# Shaping an antibody Fv against a FeoA-like protein

Our target is a ferrous iron transporter FeoA-like domain-containing protein, and the sequence shown may be just one domain of it. The antibody's site lies mostly on strands, with some loop residues alongside.

Target sequence: MEQSILSELAVKGDCKVLKIAGDRAIKKRLLEMGFVKGTEIYVEKVAPLGDPMELVLKGYHLSLRRDEAKHVFIEKL

Starting antibody: VH: QVQLVESGPGRVKPSQTLSLTCTVSGDSISKPLVDWNWIRQPAGKELEWIGRIFSDGSTNYNPSLKSRVTISVDRSKNEFSLTLNSVTAADTAVYFCGRYSPRTGLEYWGQGTLVTVSS VL: AIQMTQSPSTLSASVGDRVTITCRASQDISNYLAWYQQKPGKAPKLLIYDASTLQSGVPTRFSGSGSGTEFTLTISSLQPDDFASYYCQQYYGLLTFGRGTKVEIK

Predicted structure:
């Protein structure tokens, strides 16, 4: 099993969510955005300054800052 | 190479249920980060997206059809299916299945199958 | 749902003409737009994705441009094989297609 964090995944990378870390507020927010165990994520691009990341989860696009994404533990696919 | 083939009855009576199957070869229906779509086109008219099913079995449906549509997967047969309830003449169309990837969109389509709704 | 407004609905052109087809999205869709070619009795064929990226095997006379809400497909010099219908399709949200443009021989 290869475990890493979402904020470190390269552009055009694929992953599956393993777990969410961080305090109660950040966990609640990330879960509400759809970051649950087993969710598949595609890193589509990053903004010109390297942040935020643009992701695809189940057909919708969202921007996530790297300081949020570091709380998402992933398995690279 | 990836191939998709639609199958099902070519004629369905009004008020009955339309059922179609898409057989996938050259790829796994369980492949991560792709989703499996149904699209239809009435004769001489526009393409209409019907819905999709993801690798985990969750679905999205066109809001205009959502109350009548079910899309499902049979992993053992490497197939996914469309069920459309309570059909009318307005549901007469060519039905296509397709694989979507966030990398390249709807790159792979089946050839399409005509379904006619008539008495 | 994100509505795609495609124009013109029909376009008459001769071999060698420069052809331009436009699509407008009802909201900002970034560059999440594809273009398809469809010939009668056939499934649509992907030409362009991400607004401007040419699909492998598609002739370079096809090009796409735009972002946000306005997008253009251009055929720089129309060939006999290009008489077909063309559709835009957004994938920012739930998939929706433009109504199509039929390119006919003049």
């Amino acid at each position: 099993m290869e475990q890493s964090i979402l904020s470190e995944l390269a552009v055009k990378g694929d992953c599956k969510v393993l777990k969410i870390a961080g305090d109660r507020a950040i966990k609640k927010r990330l879960l509400e955005m759809g970051f649950v165990k087993g969710t598949e994520i595609y890193v589509e691009k990053v903004a010109p300054l390297g942040d935020p990341m643009e992701l695809v989860l189940k057909g919708y696009h969202l921007s996530l800052r790297r300081d949020e994404a570091k709380h998402v533990f992933i398995e690279k696919l | 190479q990836v191939q998709l083939v639609e199958s099902g009855p070519g004629r369905v009576k009004p008020s009955q249920t339309l059922s179609l199957t898409c057989t996938v070869s050259g790829d796994s229906i369980s492949k991560p980060l792709v989703d499996w779509n149904w699209i239809r086109q009435p004769a001489g008219k526009e393409l209409e997206w019907i819905g999709r099913i993801f690798s985990d079995g969750s679905t999205n449906y066109n809001p205009s059809l959502k109350s009548r549509v079910t899309i499902s997967v049979d992993r053992s047969k490497n197939e996914f299916s469309l069920t459309l309830n309570s059909v009318t003449a307005a549901d007469t169309a060519v039905y296509f299945c397709g694989r979507y990837s966030p990398r390249t969109g709807l790159e792979y389509w089946g050839q399409g199958t005509l379904v006619t709704v008539s008495s | 749902a994100i509505q795609m407004t495609q124009s013109p609905s029909t376009l008459s052109a001769s071999v060698g003409d420069r052809v331009t087809i436009t699509c407008r999205a009802s909201q900002d869709i970034s560059n999440y737009l594809a273009w398809y070619q469809q010939k009668p009795g056939k499934a649509p064929k992907l030409l362009i994705y991400d607004a401007s990226t040419l699909q492998s095997g598609v002739p370079t006379r096809f090009s796409g441009s735009g972002s946000g809400t306005e997008f253009t497909l251009t055929i720089s010099s129309l060939q006999p094989d290009d008489f077909a219908s063309y559709y835009c399709q957004q994938y920012y949200g739930l998939l929706t297609f433009g109504r199509g443009t039929k390119v006919e021989i003049k």

Numbering runs sequentially along each chain. The structures, and every verdict on binding, are computed rather than measured.

At the outset, VH covers the target's Asp14, Glu40, Ile41, Tyr42 and Val56 and reaches Lys58 in a loop. VL faces the target's Glu44, Lys45 and His61. Each trial modifies the best design so far, which we call the incumbent.

## Around target Glu44, His61 and Lys58

Trial 1 changes VL tyrosine 91 to arginine, and it comes out ahead in the prediction. The tyrosine hydrogen-bonds through its backbone to target His61, whereas the arginine forms a salt bridge with target Glu44. Positive charge plausibly suits this spot, where Glu44 lies close to another acid, VL Asp50. We keep Arg91.

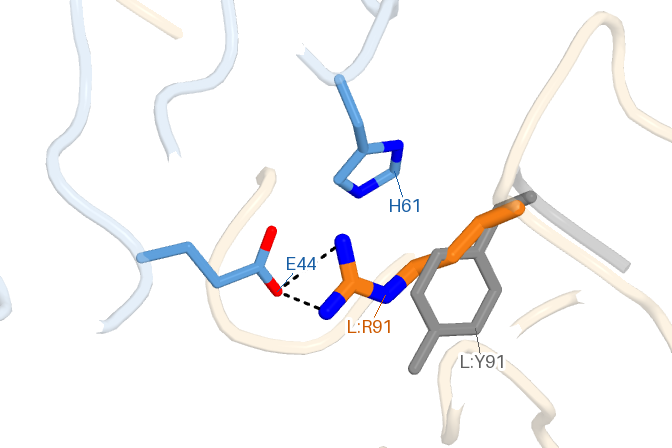
VL tyrosine 91 to arginine, with the old side chain in gray, the new one in orange, and target Glu44 and His61 in blue. Only one of the repeated predictions is pictured each time, with dashes for its possible hydrogen bonds; a bond that most other predictions lack is treated as absent in the text.

Trial 2, VL tyrosine 32 to methionine, gives a poorer predicted binder. The tyrosine lies against target Glu44, Lys45 and His61 and hydrogen-bonds to Glu44. Methionine still touches Glu44 and His61, but that bond disappears, as does one from VL Asn31 to target Lys45. A flexible, nonpolar chain seems a poor substitute for a polar ring, and the incumbent stands.

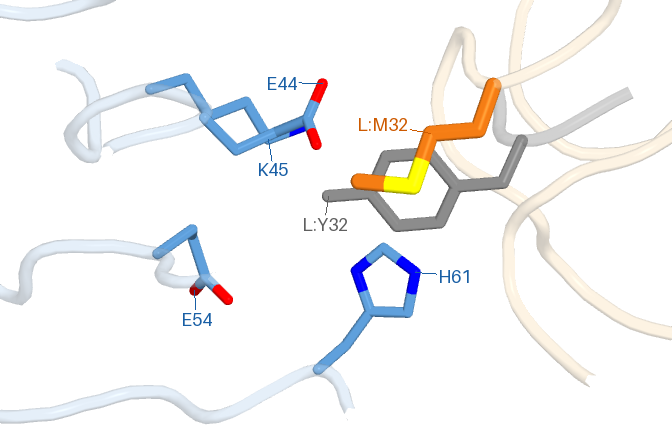
VL tyrosine 32 to methionine, beside target Glu44, Lys45, Glu54 and His61.

In trial 3, VH asparagine 60 to histidine leaves predicted affinity about level. Asparagine only grazes target Lys58, while histidine rests against both Lys58 and Tyr60. The extra contact brings no evident benefit, so we do not adopt it.

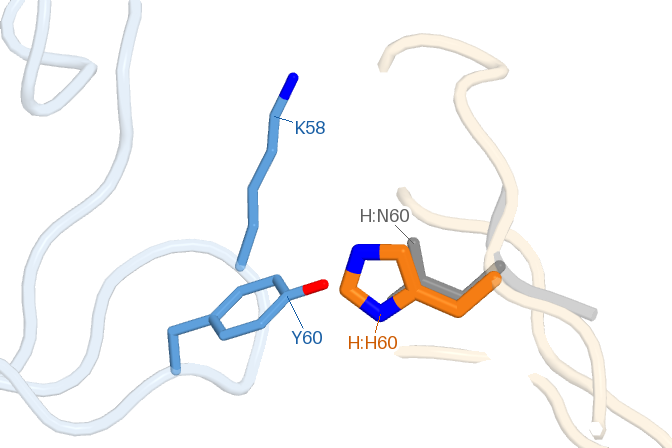
VH asparagine 60 to histidine, near target Lys58 and Tyr60.

Trial 4 takes VL tyrosine 32 to histidine, which is predicted to stabilize the complex. The smaller ring gives up target Glu44 and Lys45, stays against target His61 and now hydrogen-bonds to it. The VL Asn31 bond to Lys45 and the VL Arg91 salt bridge to Glu44 both vanish, so the improvement needs neither. Since methionine also touches His61, we can infer that a ring able to hydrogen-bond there offers more than contact alone. His32 joins the incumbent.

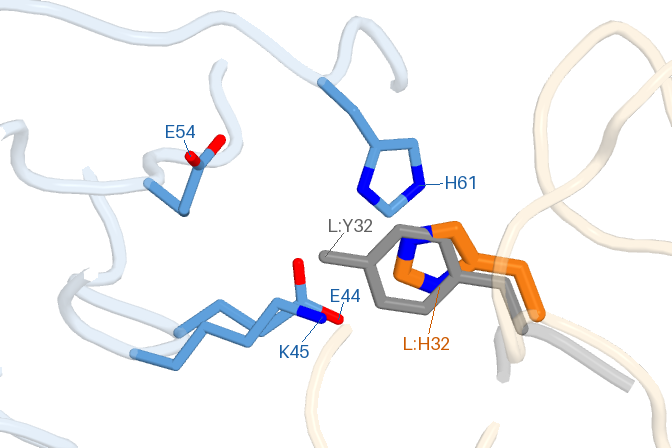
VL tyrosine 32 to histidine, with target Glu44, Lys45, Glu54 and His61.

## Along CDR-H3

Trial 5, VH glycine 105 to proline, is predicted to be harmless but no help. Proline restricts the backbone far more than glycine does, yet neither residue has a lasting contact with the target. Glycine stays.

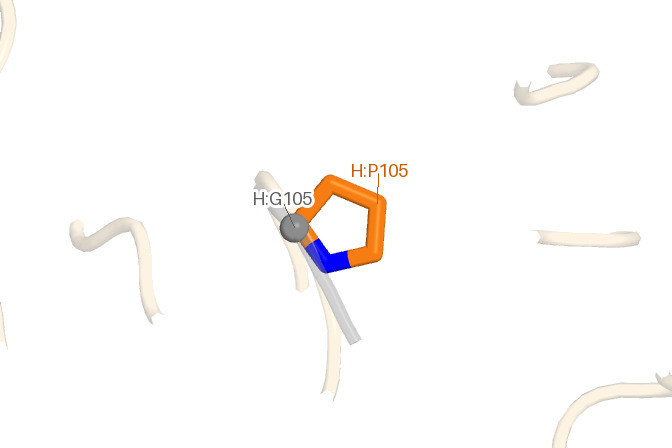
VH glycine 105 to proline, with no target residue close enough to draw.

Next door, trial 6 changes VH threonine 104 to arginine, and the prediction hardly moves. The longer, charged side chain finds no regular partner on the target, just as threonine finds none, and we set it aside.

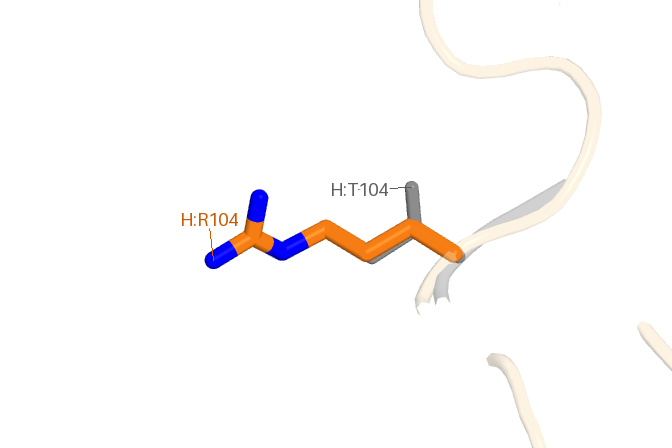
VH threonine 104 to arginine, with no target residue near enough to show.

## The Glu40 strand and the target's Lys58 to His61 stretch

Trial 7 pairs VH leucine 33 to isoleucine with VH phenylalanine 54 to glutamine, and predicted affinity is much lower. Isoleucine keeps leucine's contacts with target Asp14, Glu40 and Ile41, including the backbone hydrogen bond to Glu40, but trades target Tyr42 for Leu77. Glutamine lies against target Lys58, as phenylalanine does, and adds a hydrogen bond to its backbone. Nearby, VH Arg52 gains contact and a hydrogen bond with target Gly59, while VH Ser58 loses its bond to Lys58.

The new polar contacts apparently fail to make up for leucine's shape, the aromatic ring or the serine's bond. We cannot tell which replacement is responsible, and neither is kept.

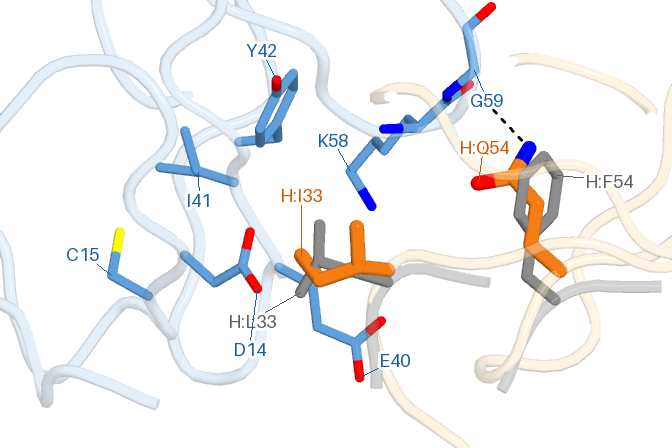
VH leucine 33 to isoleucine and phenylalanine 54 to glutamine, among target Asp14, Cys15, Glu40, Ile41, Tyr42, Lys58 and Gly59.

Trial 8 combines VH asparagine 60 to glutamine with VL tyrosine 92 to lysine, giving a far better predicted binder. Glutamine, one carbon longer, turns a glancing contact with target Lys58 into a hydrogen bond to its backbone. At VL 92, tyrosine's packing against target His61 gives way to a hydrogen bond between the two backbones. VL Leu94 also settles against target Tyr60, while VH Pro32 leaves target Glu40 and Leu77.

This suggests a closer fit along the target's main chain, although the credit belongs to the pair. Both replacements enter the incumbent.

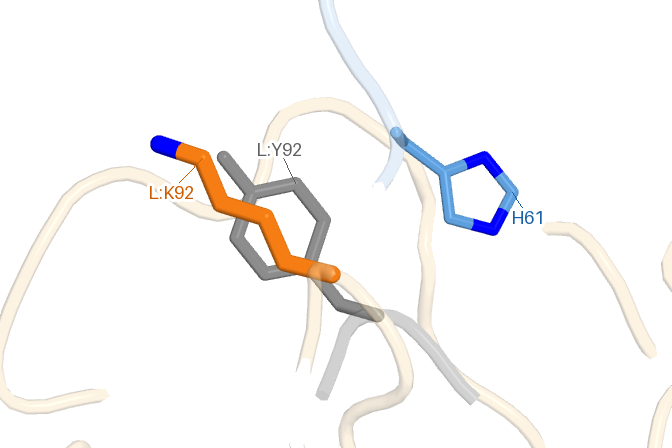
VL tyrosine 92 to lysine, beside target His61.

Trial 9 makes two reversions, VH glutamine 60 to asparagine and VL arginine 91 to tyrosine, and falls far behind in the prediction. Asparagine loses the bond to the target's Lys58 backbone and merely brushes Lys58 and Tyr60. Tyrosine retains arginine's backbone hydrogen bond to target His61 and adds packing there. VH Arg52 and Phe54 also gain contact with target Gly59, and VL His32 bonds to target Glu44.

Those gains are presumably outweighed by losing glutamine's reach, arginine's charge or both. Gln60 and Arg91 remain.

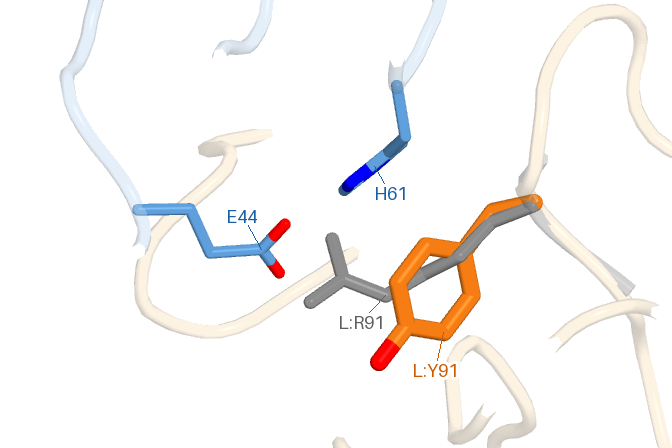
VL arginine 91 to tyrosine, with target Glu44 and His61.

## The target's Lys45 and Lys58, and the rim

In trial 10, VL asparagine 31 to serine makes little difference to predicted binding. Asparagine only skims target Lys45 in this incumbent, so there is probably little to lose when the shorter serine drops out of contact. We stay with asparagine.

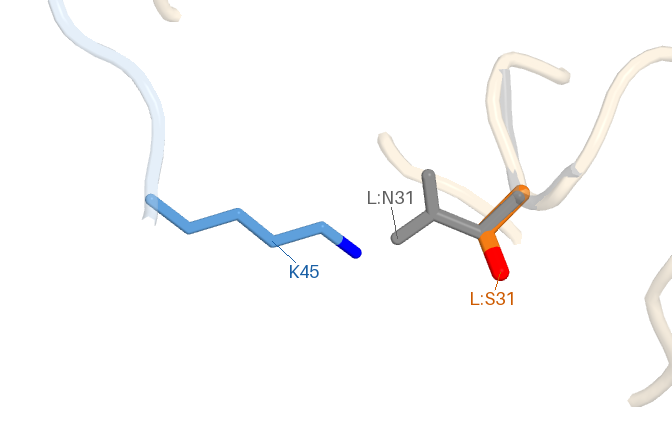
VL asparagine 31 to serine, near target Lys45.

Trial 11 changes VH serine 58 to glutamate, and the prediction is roughly a tie. Serine's hydrogen bond to target Lys58 becomes a salt bridge with some packing. That lysine already pairs with VH Asp56, so a second acid may only just repay the cost of shedding its water. The incumbent keeps serine.

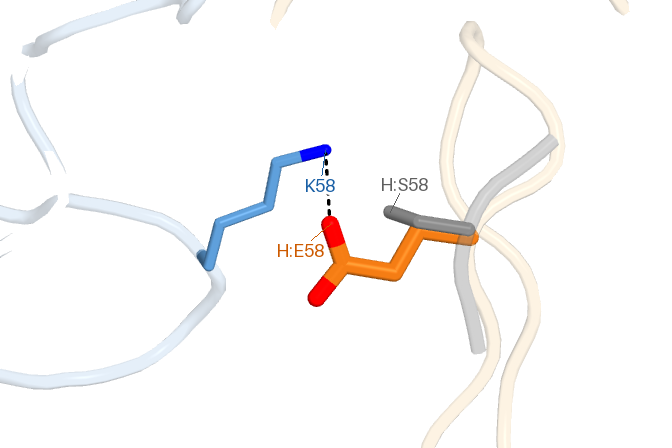
VH serine 58 to glutamate, beside target Lys58.

Trial 12 revisits VH threonine 104 to arginine on the present incumbent, and again it is predicted to be neutral. Neither side chain holds on to the target, and threonine stays.

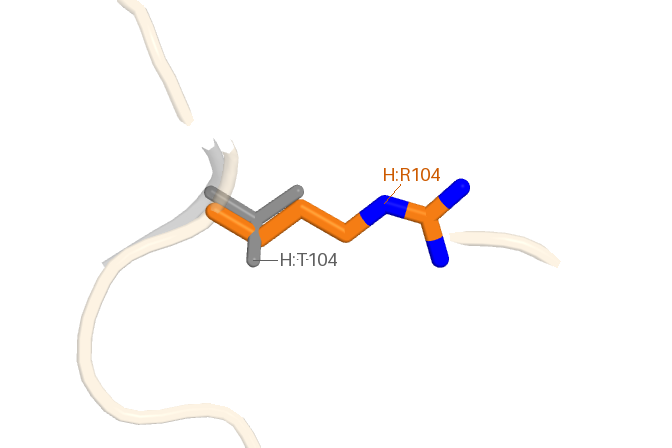
VH threonine 104 to arginine, with no target residue within drawing range.

Trial 13 puts VH serine 58 to glutamate and VH threonine 104 to arginine together, with predicted affinity essentially unchanged. Glutamate again swaps a hydrogen bond for a salt bridge at target Lys58, while position 104 remains unengaged. There is no sign that the two cooperate, and we take neither.

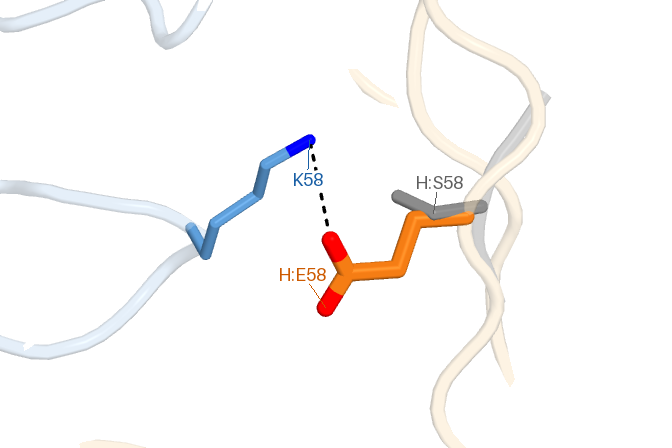
VH serine 58 to glutamate, with target Lys58.

Trial 14 couples VH serine 58 to glutamate with VL threonine 53 to serine, and it comes out about even in the prediction. The same salt bridge to target Lys58 appears, and VL 53 has no settled target contact with or without its methyl group. The incumbent is unchanged.

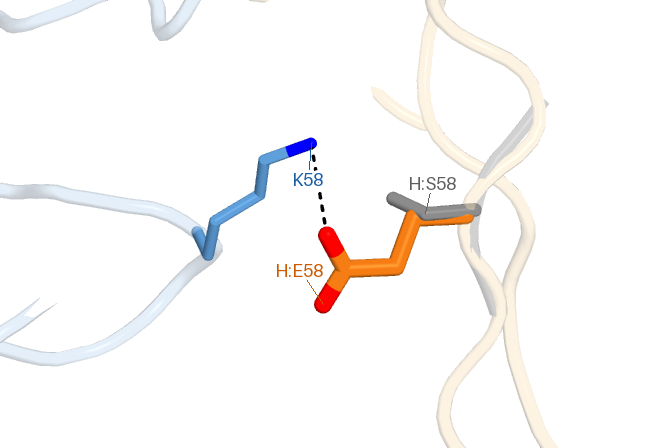
VH serine 58 to glutamate, shown next to target Lys58.

## Around target Asp14, Glu40 and Tyr42

Trial 15 brings VH leucine 33 to glutamate and VH proline 102 to asparagine, a pair predicted to destabilize the complex greatly. Glutamate preserves the backbone hydrogen bond to target Glu40 but loses leucine's packing against Glu40, Ile41 and Tyr42, and it sets a negative charge against target Asp14. Asparagine touches target Tyr42 and Val56 as proline does, though with a polar amide in place of a rigid, nonpolar ring.

Charge repulsion and poorer hydrophobic contact are likely causes, but the two replacements are not tested apart. Both are discarded.

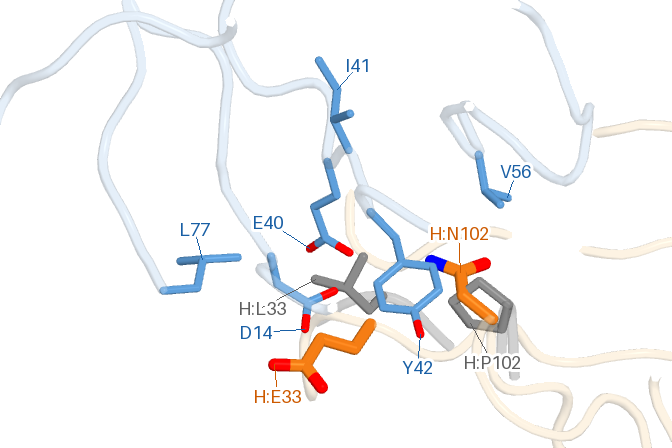
VH leucine 33 to glutamate and proline 102 to asparagine, among target Asp14, Glu40, Ile41, Tyr42, Val56 and Leu77.

Trial 16, VH serine 101 to threonine, is predicted to be neither helpful nor harmful. Neither residue engages the target consistently, and although VH Pro32 regains its contact with target Leu77, that seems to count for little. Serine is retained.

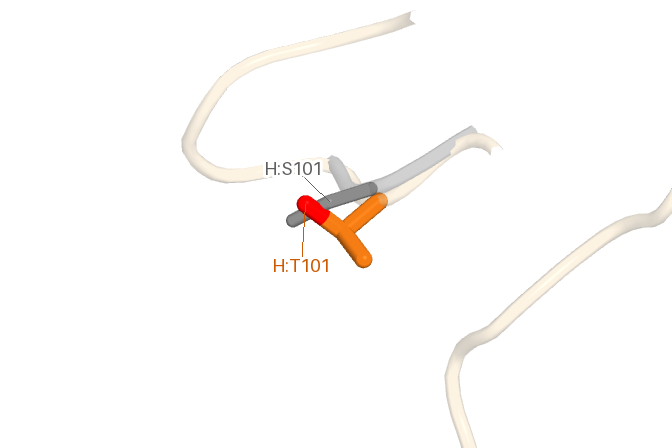
VH serine 101 to threonine, with no target residue close enough to appear.

Trial 17 changes VH serine 55 to threonine and yields a comparable predicted binder. Serine hydrogen-bonds to target Glu40, whereas threonine makes only faint contact, which suggests that this bond contributes little. We leave the incumbent as it is.

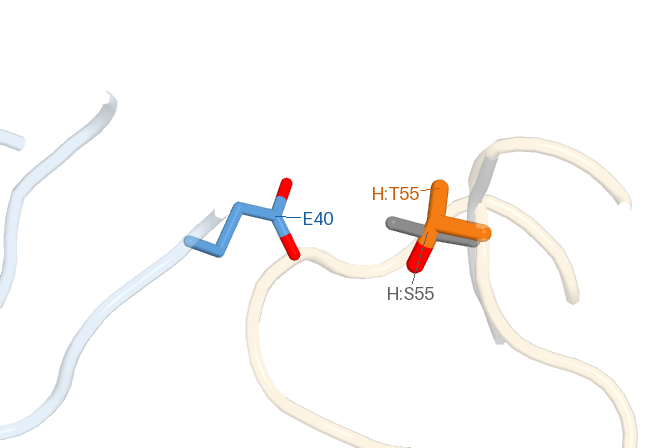
VH serine 55 to threonine, beside target Glu40.

## The whole interface

The best design overall is the incumbent from trial 8. It carries VH asparagine 60 to glutamine and, in VL, tyrosine 32 to histidine, tyrosine 91 to arginine and tyrosine 92 to lysine. It is a far better predicted binder than the starting antibody, and its interface is modelled with confidence.

Final antibody: VH: QVQLVESGPGRVKPSQTLSLTCTVSGDSISKPLVDWNWIRQPAGKELEWIGRIFSDGSTQYNPSLKSRVTISVDRSKNEFSLTLNSVTAADTAVYFCGRYSPRTGLEYWGQGTLVTVSS VL: AIQMTQSPSTLSASVGDRVTITCRASQDISNHLAWYQQKPGKAPKLLIYDASTLQSGVPTRFSGSGSGTEFTLTISSLQPDDFASYYCQQRKGLLTFGRGTKVEIK

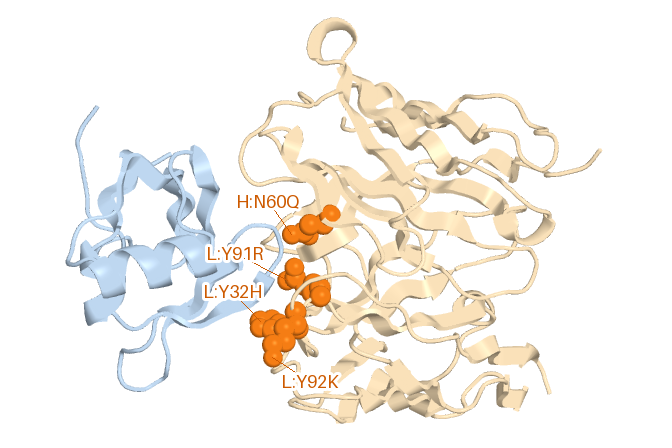
The whole final complex, with the target in pale blue, the antibody in pale orange and the side chains that differ from the start as orange spheres.

So what does this target want? From its Lys58 to its His61, the predictions favor well-placed hydrogen bonds: a histidine at VL 32 for His61, and the combination of VH Gln60 and VL Lys92 for the target's backbone, with VL Leu94 against target Tyr60. Near target Glu44 they favor arginine over tyrosine at VL 91, perhaps for its charge, even though its salt bridge does not persist.

On the VH side, they favor keeping the nonpolar set of Leu33, Phe54 and Pro102, which together cover the target's Glu40 to Tyr42 strand, Val56 and Lys58, though that evidence comes from paired replacements. VH Arg103 and Asp56 supply opposite charges for target Asp14 and Lys58 respectively, but no trial tests them.

The predictions argue against methionine at VL 32, and against paired changes that disturb VH Leu33 while making Phe54 or Pro102 polar. An acid beside target Asp14 is a likely liability. They show little to gain from a second acid at target Lys58, or from the replacements tried at positions that stay clear of the target.